Researcher: The target is a DUF3368 domain-containing protein: MRATSNSSVLIALSSIGQLSILTQRFSDGILIPQAVWHEVVETGAGRAGTTEIATGLNIWLTVQEVANKTLILSLQQDLDDGEAEAIALFCEQPSEALLLDEKKARQVARRIALPVLGTVGLLIWAKQQRVILNLQEQLDALQTGGKFRLSRQVYDEALRRVGELK

The starting minibinder is: SDKESEEAIITAFKFKKFLEEQGISESIQVEMVRKYNKLSKEMFKYKTKEEREKYILEEKKEVENNAKNSPEKLTAADKMIELLLALIKQ

Computed backbone of the complex, before any changes:
Amino acid sequence: MRATSNSSVLIALSSIGQLSILTQRFSDGILIPQAVWHEVVETGAGRAGTTEIATGLNIWLTVQEVANKTLILSLQQDLDDGEAEAIALFCEQPSEALLLDEKKARQVARRIALPVLGTVGLLIWAKQQRVILNLQEQLDALQTGGKFRLSRQVYDEALRRVGELK
Amino acid sequence: SDKESEEAIITAFKFKKFLEEQGISESIQVEMVRKYNKLSKEMFKYKTKEEREKYILEEKKEVENNAKNSPEKLTAADKMIELLLALIKQ
């Protein structure tokens, strides 16, 4: 299986030491557009996890230029460059999943029938496969950085799906 | 609003797919998509559907006049206005 990703999913998993979930689920690797690579390497320098992600290049991570520049322009009205390029890349080179965490980007991708998967969904899968032992600990770790906010409903539903809800 | 922004992006995607299906040149696609993005952003600054419609109908004259000597641009302009008006009604 192969996936196409935005930077946020990669950074989130790396920040909690769970980047290897991607290579376990997607043995054929992860595609990223140029804007995502730029964010990880050039603008994300010094952030936790960016070195780990960058060392994956040409091993489990492939940078792919998006040919359809005008489609990117259509999506960039209110999506960031990485999100717009990730959606456009998926449209050009379909894979098994499009990895997105931002609400608006996920909603747009779902509306055009793309198979969206987020960090929480990956962690649920990892718990169900017994790759991780405790989902709640991972969800709490995601929220430590201040950039990953889970609604109470999403948090409780995730725990319920894996039998960890009190 | 986030809902208006989402619908504007979906409509932009539909517009882009239409331009591709019509075989419109890349340079014209870039011009028309930029115009769509501008008009959709400007119309949402108005609060009512009636104000938004009035704005788009006023802009339609300029868009069609700029396109009248290019069959490709005229095709794109007509679809753009159709989609913007439909977006207002959502």
């Amino acid at each position: 299986m192969r996936a196409t990703s935005n930077s946020s999913v990669l950074i989130a998993l790396s920040s909690i030491g769970q980047l290897s979930i991607l290579t376990q689920r997607f043995s054929d690797g992860i595609l990223i557009p140029q804007a995502v690579w730029h964010e990880v390497v050039e603008t994300g320098a010094g952030r936790a996890g960016t070195t780990e992600i960058a060392t994956g290049l040409n091993i489990w991570l492939t940078v792919q230029e998006v040919a359809n520049k005008t489609l990117i322009l259509s999506l960039q009205q209110d999506l960031d460059d990485g999100e717009a390029e990730a959606i456009a890349l998926f449209c050009e080179q379909p894979s098994e999943a499009l990895l997105l965490d931002e609400k608006k980007a996920r909603q747009v991708a779902r509306r055009i029938a793309l198979p969206v998967l987020g960090t929480v969904g990956l962690l649920i899968w990892a718990k169900q496969q017994r790759v991780i032992l405790n989902l709640q600990e991972q969800l709490d770790a995601l929220q430590t950085g201040g950039k990953f906010r889970l609604s109470r409903q999403v948090y409780d539903e995730a725990l319920r799906r894996v039998g960890e809800l009190k | 609003s986030d809902k208006e922004s989402e619908e504007a992006i979906i409509t932009a995607f539909k517009f882009k797919k239409f331009l591709e299906e019509q075989g419109i040149s890349e340079s014209i696609q870039v011009e028309m998509v930029r115009k769509y993005n501008k008009l959709s952003k400007e119309m949402f600054k108005y609060k009512t559907k009636e104000e938004r419609e009035k704005y788009i109908l006023e802009e339609k004259k300029e868009v069609e006049n700029n396109a009248k000597n290019s069959p490709e641009k005229l095709t794109a302009a007509d679809k753009m206005i159709e989609l913007l008006l439909a977006l207002i009604k959502q």

Modeller: All structures and binding outcomes here are computed, not measured.

Researcher: In binder helix 1, A8 grazes target Q77, K16 rests on target T70 and L71, and K16 and E20 hydrogen-bond to target N68. How does a design with A8L, K16L and E20H compare with the start?

Modeller: Its predicted affinity falls far short, so the start remains the working design. No reliable pose emerges to show which swap is responsible.

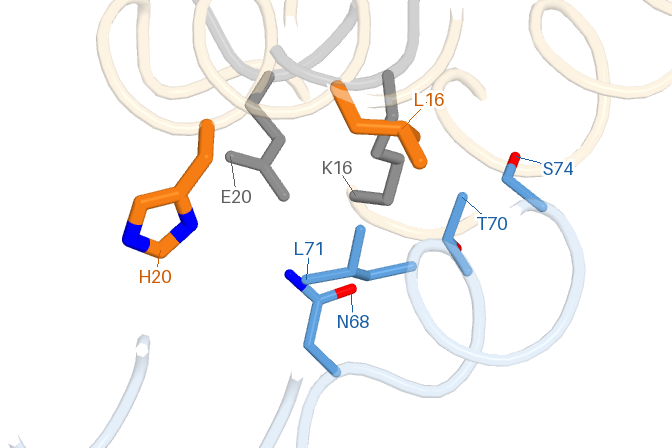
K16L and E20H near target N68, T70, L71 and S74, with old side chains gray, new ones orange and target residues blue. In every panel, a dashed line is a polar contact in that particular model; the text counts only contacts that most of the models share.

Researcher: Are A12H, E20S and V30Y expected to increase affinity? A12 sits against target S74, E20 bonds to target N68, and V30, in helix 2, skims target T70 and L73.

Modeller: No, a large decrease is expected, with no dependable pose. The bulkier rings may crowd the interface.

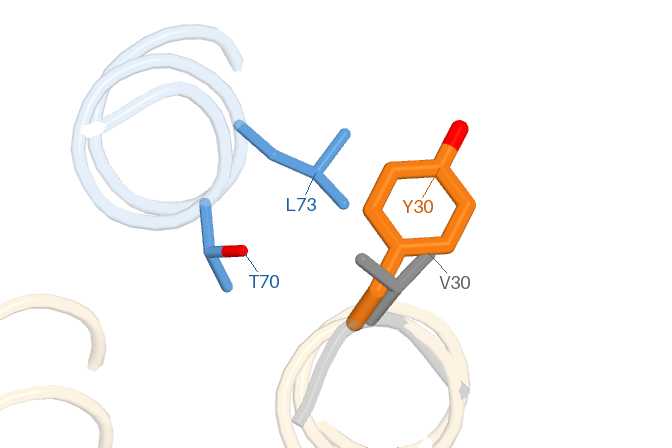
V30Y, overlaid on the earlier pose, beside target T70 and L73.

Researcher: E6 forms a salt bridge with target R111, and K16 meets target N68, T70 and L71. Do E6V and K16L enhance affinity?

Modeller: Yes, greatly, in the prediction, and this becomes the working design. V6 lies against target Q107 and V108, while L16 keeps target T70 and L71 without the hydrogen bond. Both patches probably suit nonpolar side chains. K16L also appeared in the first design, whose loss therefore likely involved its companions.

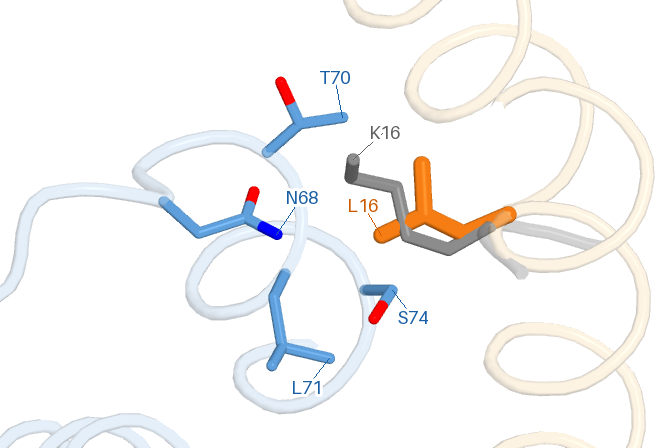
K16L beside target N68, T70, L71 and S74.

Researcher: V6 touches target Q107 and V108, while N37, in helix 2, hydrogen-bonds to target Q77 and the L73 backbone. How is binding affected by V6Y and N37M?

Modeller: Very negatively, as modelled, leaving the pose uncertain. Tyrosine may be too large, and methionine cannot reproduce asparagine's hydrogen bonds.

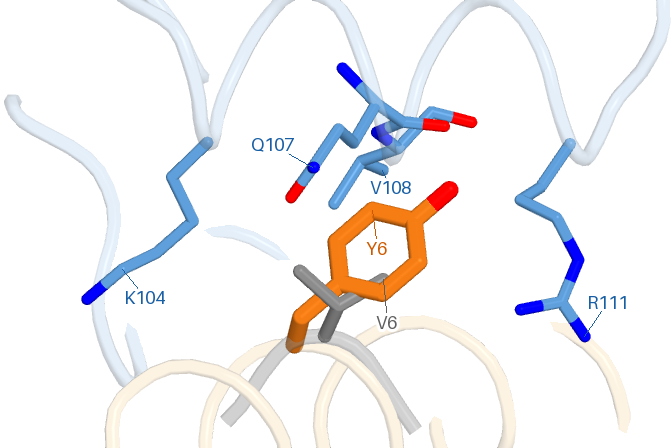
V6Y, overlaid on the earlier pose, near target K104, Q107, V108 and R111.

Researcher: F13, in helix 1, contacts target L71 and I112. How does F13L compare with the working design?

Modeller: It is predicted to bind better and is carried forward. L13 reaches target L75 and I112, suggesting that leucine fits this hydrophobic patch more comfortably than a rigid ring.

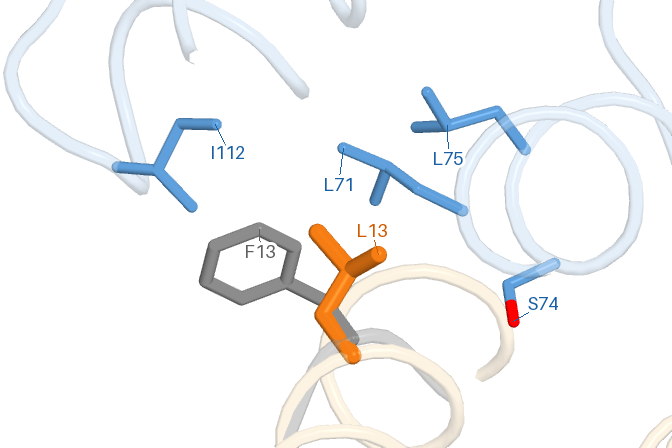
F13L among target L71, S74, L75 and I112.

Researcher: With L13 on target L75 and I112, and V30 brushing target T70 and L73, should L13E and V30R increase affinity?

Modeller: No, a steep drop is expected, and no trustworthy pose results. Burying glutamate among hydrophobic residues is a plausible cost, though arginine may contribute.

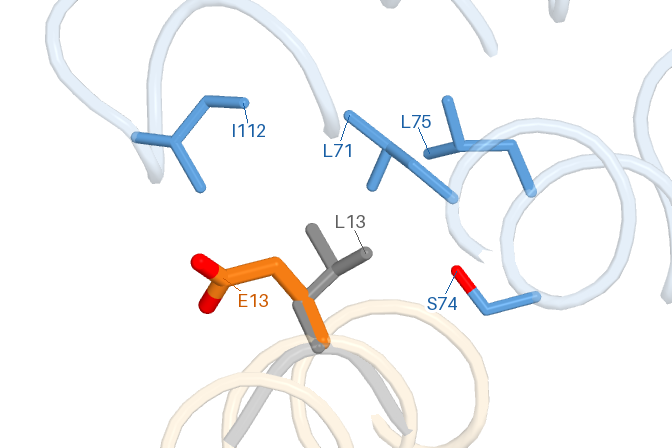
L13E among target L71, S74, L75 and I112.

Researcher: L16 lies on target T70 and L71. Does L16K enhance affinity?

Modeller: No, predicted affinity is diminished. K16 keeps target T70 but loses L71. This isolated swap supports leucine here, probably because it covers that nonpolar surface better.

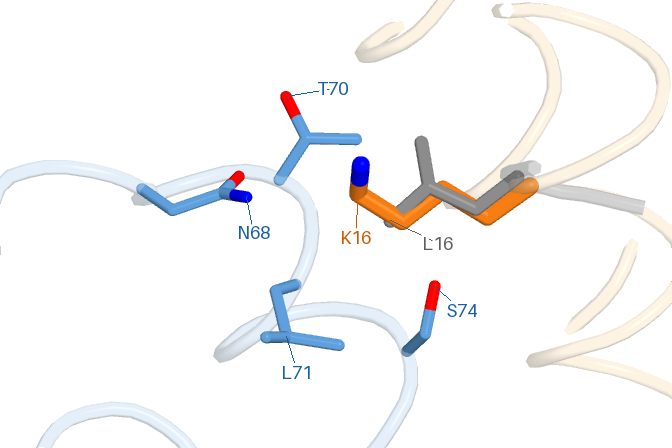
L16K beside target N68, T70, L71 and S74.

Researcher: D2 rests on target K104, E20 now only grazes target N68, and E26 skims target T70. How do D2L, E20P and E26A affect binding?

Modeller: The predicted effect is strongly negative. L2 contacts target K103, K104 and Q107, but P20 and A26 make no lasting contact, and binder L13 loses target I112. Proline may distort helix 1.

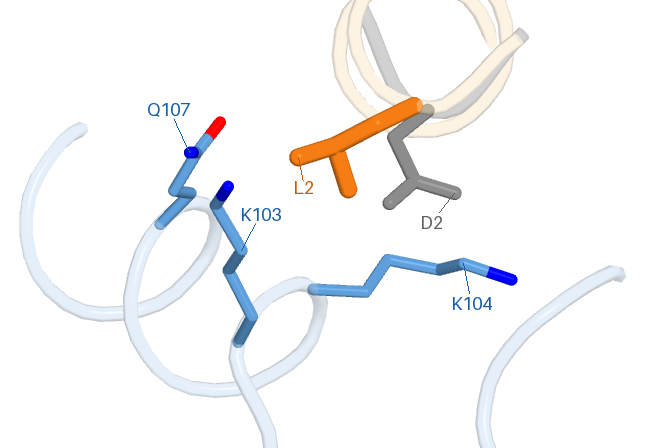
D2L near target K103, K104 and Q107.

Researcher: How does D2P alone compare, again replacing the aspartate against target K104?

Modeller: It closely matches the working design in predicted affinity and is not kept. P2 hardly reaches target K104, so that contact seems dispensable. Helices generally tolerate proline at their start.

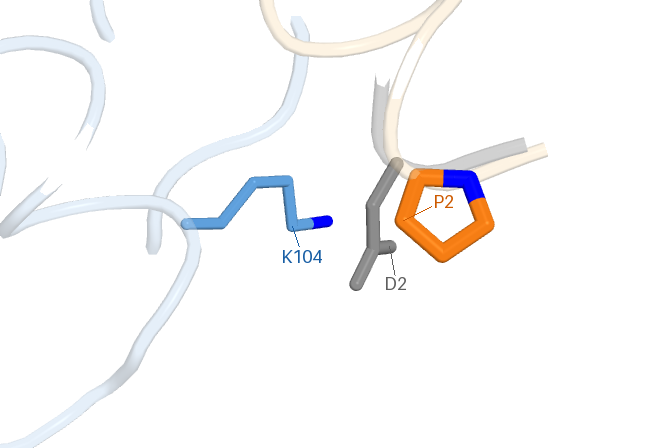
D2P beside target K104.

Researcher: E7 forms a salt bridge with target R111, A8 grazes target Q77, and V30 skims target T70 and L73. Are E7I, A8S and V30F expected to increase affinity?

Modeller: No, little change is expected, and the working design stays. I7 gives up the bridge, S8 hydrogen-bonds to target Q77, and F30 covers target K69, T70 and L73. The gains may be offset as binder R34 loses target L73 and binder S40 loses its bond to target Q77.

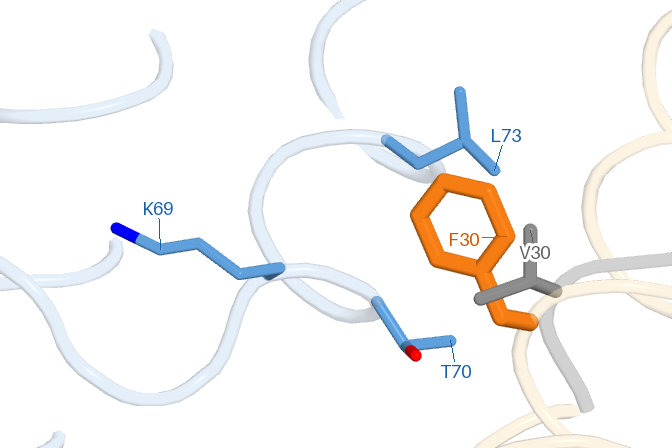
V30F near target K69, T70 and L73.

Researcher: Do A8S, V33I and E59K enhance affinity? A8 brushes target Q77, V33 sits on target T70, L73 and S74, and E59, in helix 3, has no stable target contact.

Modeller: No, computed affinity is comparable, so none is kept. I33 has the same partners, and K59 remains unengaged. S8 bonds to target Q77 while binder S40 lets go, perhaps an even trade.

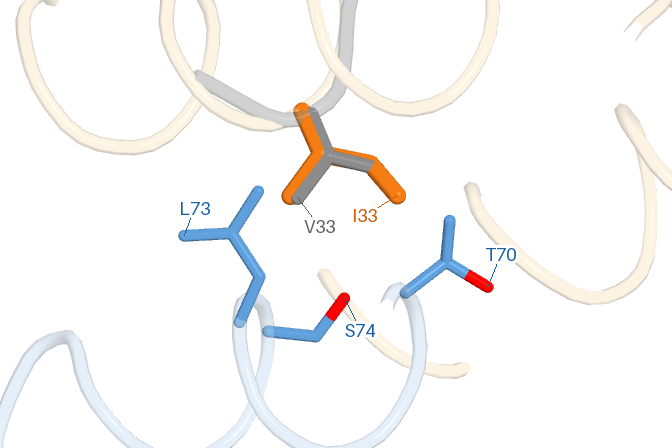
V33I beside target T70, L73 and S74.

Researcher: I10 lies against target V108 and R111, and A12 lightly touches target S74 and Q77. How is binding affected by I10M and A12R?

Modeller: Very negatively, the prediction says. R12 gains a salt bridge to target D78 and a hydrogen bond to the target's S74 backbone. However, M10 trades target V108 for I112, and binder I9 loses target L75 and Q77. The polar gains apparently cannot repay the disturbed packing.

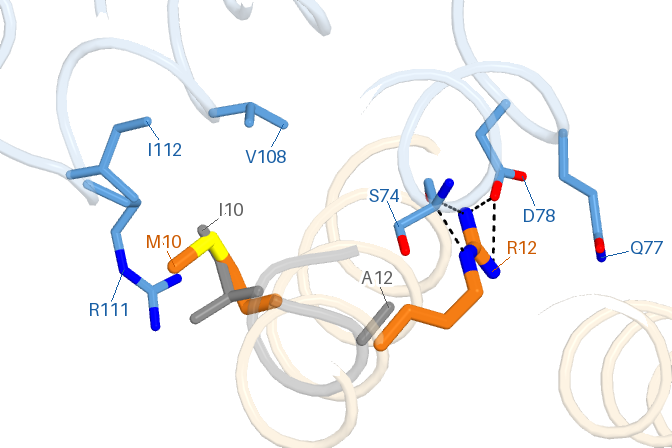
I10M and A12R near target S74, Q77, D78, V108, R111 and I112.

Researcher: A12 grazes target S74 and Q77, V33 meets target T70, L73 and S74, and R34 leans on target L73. How does a design with A12G, V33I and R34K compare?

Modeller: It outperforms the working design in the prediction and replaces it. G12 skims target S74, and I33 and K34 keep their predecessors' partners. Binder V30 now presses on target L73, and binder K41 forms a salt bridge with target D78, although L13 loses target I112 and N37 its bond to target Q77. Helix 2 may settle more favorably, but no single swap can take the credit.

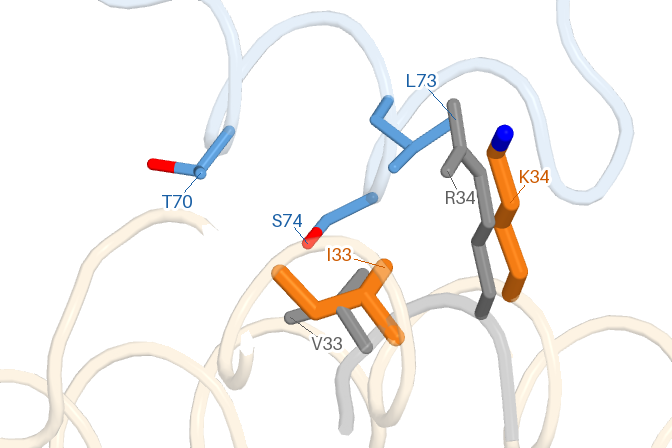
V33I and R34K beside target T70, L73 and S74.

Researcher: With E7 paired to target R111 and A8 brushing target Q77, should E7W and A8E increase affinity?

Modeller: No, a large decrease is expected. W7 lies against target R111 without the salt bridge, and E8 comes close to target D78, where like charges probably repel.

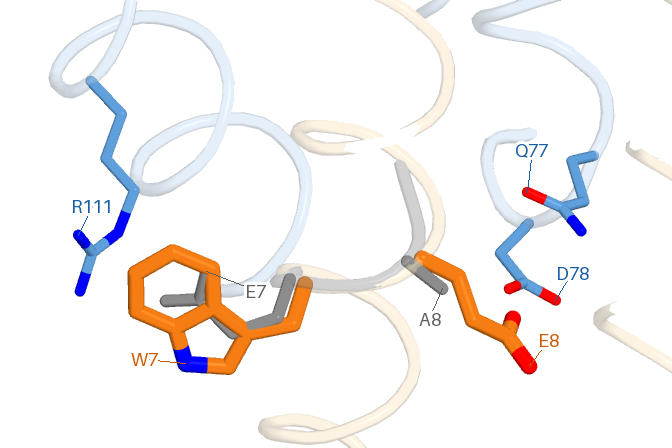
A8E and E7W near target Q77, D78 and R111.

Researcher: S5 hydrogen-bonds to target D78, L13 touches target L75, and N37 bonds to the target's L73 backbone and rests on Q77. Do S5T, L13V and N37I enhance affinity?

Modeller: No, modelled affinity is sharply diminished. T5 and I37 keep contact but lose those hydrogen bonds, V13 shifts to target L71, and binder K41 loses its salt bridge. Both the missing polar links and the shorter reach of V13 could matter.

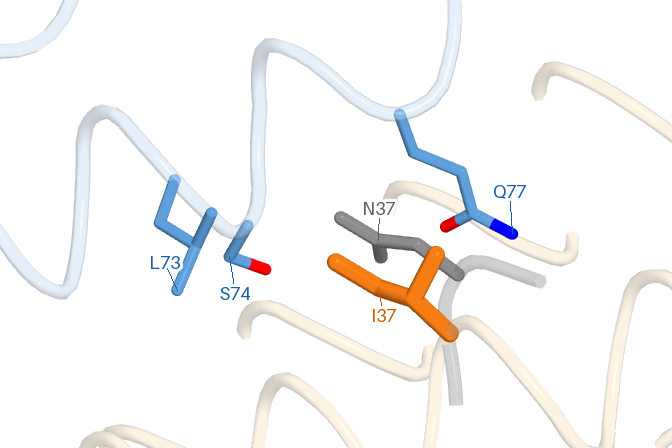
N37I beside target L73, S74 and Q77.

Researcher: I9 nestles among target L75, Q77, D78, L79 and V108, Q29 grazes target T70, and N37 holds the target's L73 backbone. How do I9L, Q29L and N37H affect binding?

Modeller: Negatively, by prediction. L29 settles on target T70, but L9 loses target Q77, and H37 bonds to target S74 instead. The altered shapes may fit less snugly.

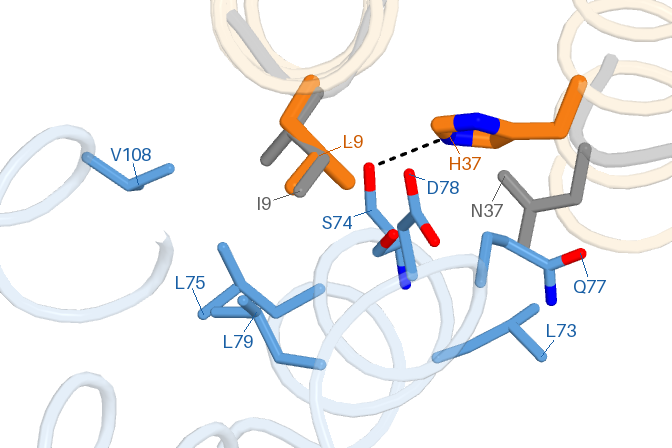
I9L and N37H among target L73, S74, L75, Q77, D78, L79 and V108.

Researcher: How does E7I alone compare, replacing the glutamate paired with target R111?

Modeller: Predicted affinity is about the same, so the working design stays. I7 scarcely reaches target R111, suggesting that the salt bridge adds little, as is common where water competes for charges.

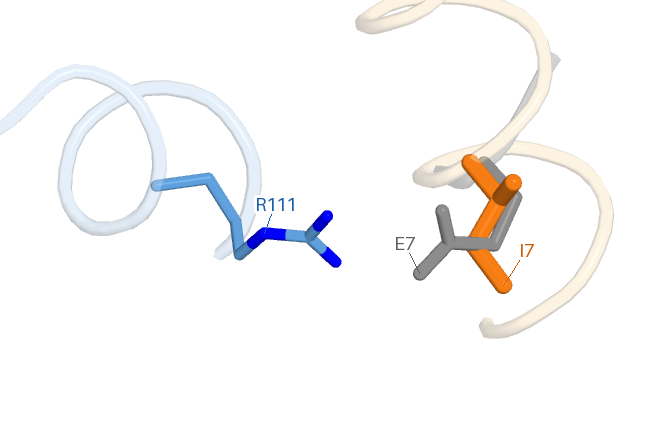
E7I beside target R111.

Researcher: Which design ranks best overall?

Modeller: The one carrying E6V, A12G, F13L, K16L, V33I and R34K, with a confidently modelled interface and far better predicted binding than the start: SDKESVEAIITGLKFLKFLEEQGISESIQVEMIKKYNKLSKEMFKYKTKEEREKYILEEKKEVENNAKNSPEKLTAADKMIELLLALIKQ

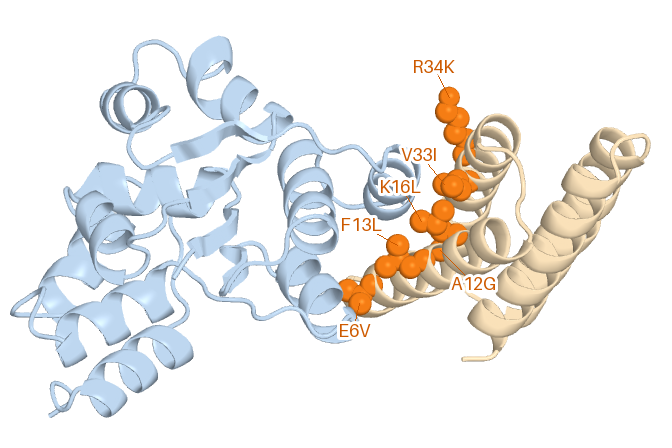
The whole final complex, with the target pale blue, the binder pale orange and side chains that differ from the start as orange spheres.

Researcher: What does this target want from a binder?

Modeller: The predictions favor moderately sized aliphatic side chains along helix 1, with V6, I9, I10, L13 and L16 covering the target's L71, L75, L79 and V108. Single swaps support leucine at 13 and 16 most directly. On helix 2, V30, I33 and K34 gather around target L73. Polar groups complete the fit, with S5 and K41 engaging target D78, S40 bonding to target Q77, and N37 holding the target's L73 backbone. Binder positions 2 and 7 look more forgiving.

The predictions disfavor lysine at 16. On the less certain evidence of combined swaps, they also argue against bulk at 6 or 12, negative charge at 8 or 13, proline at 20, and replacing N37.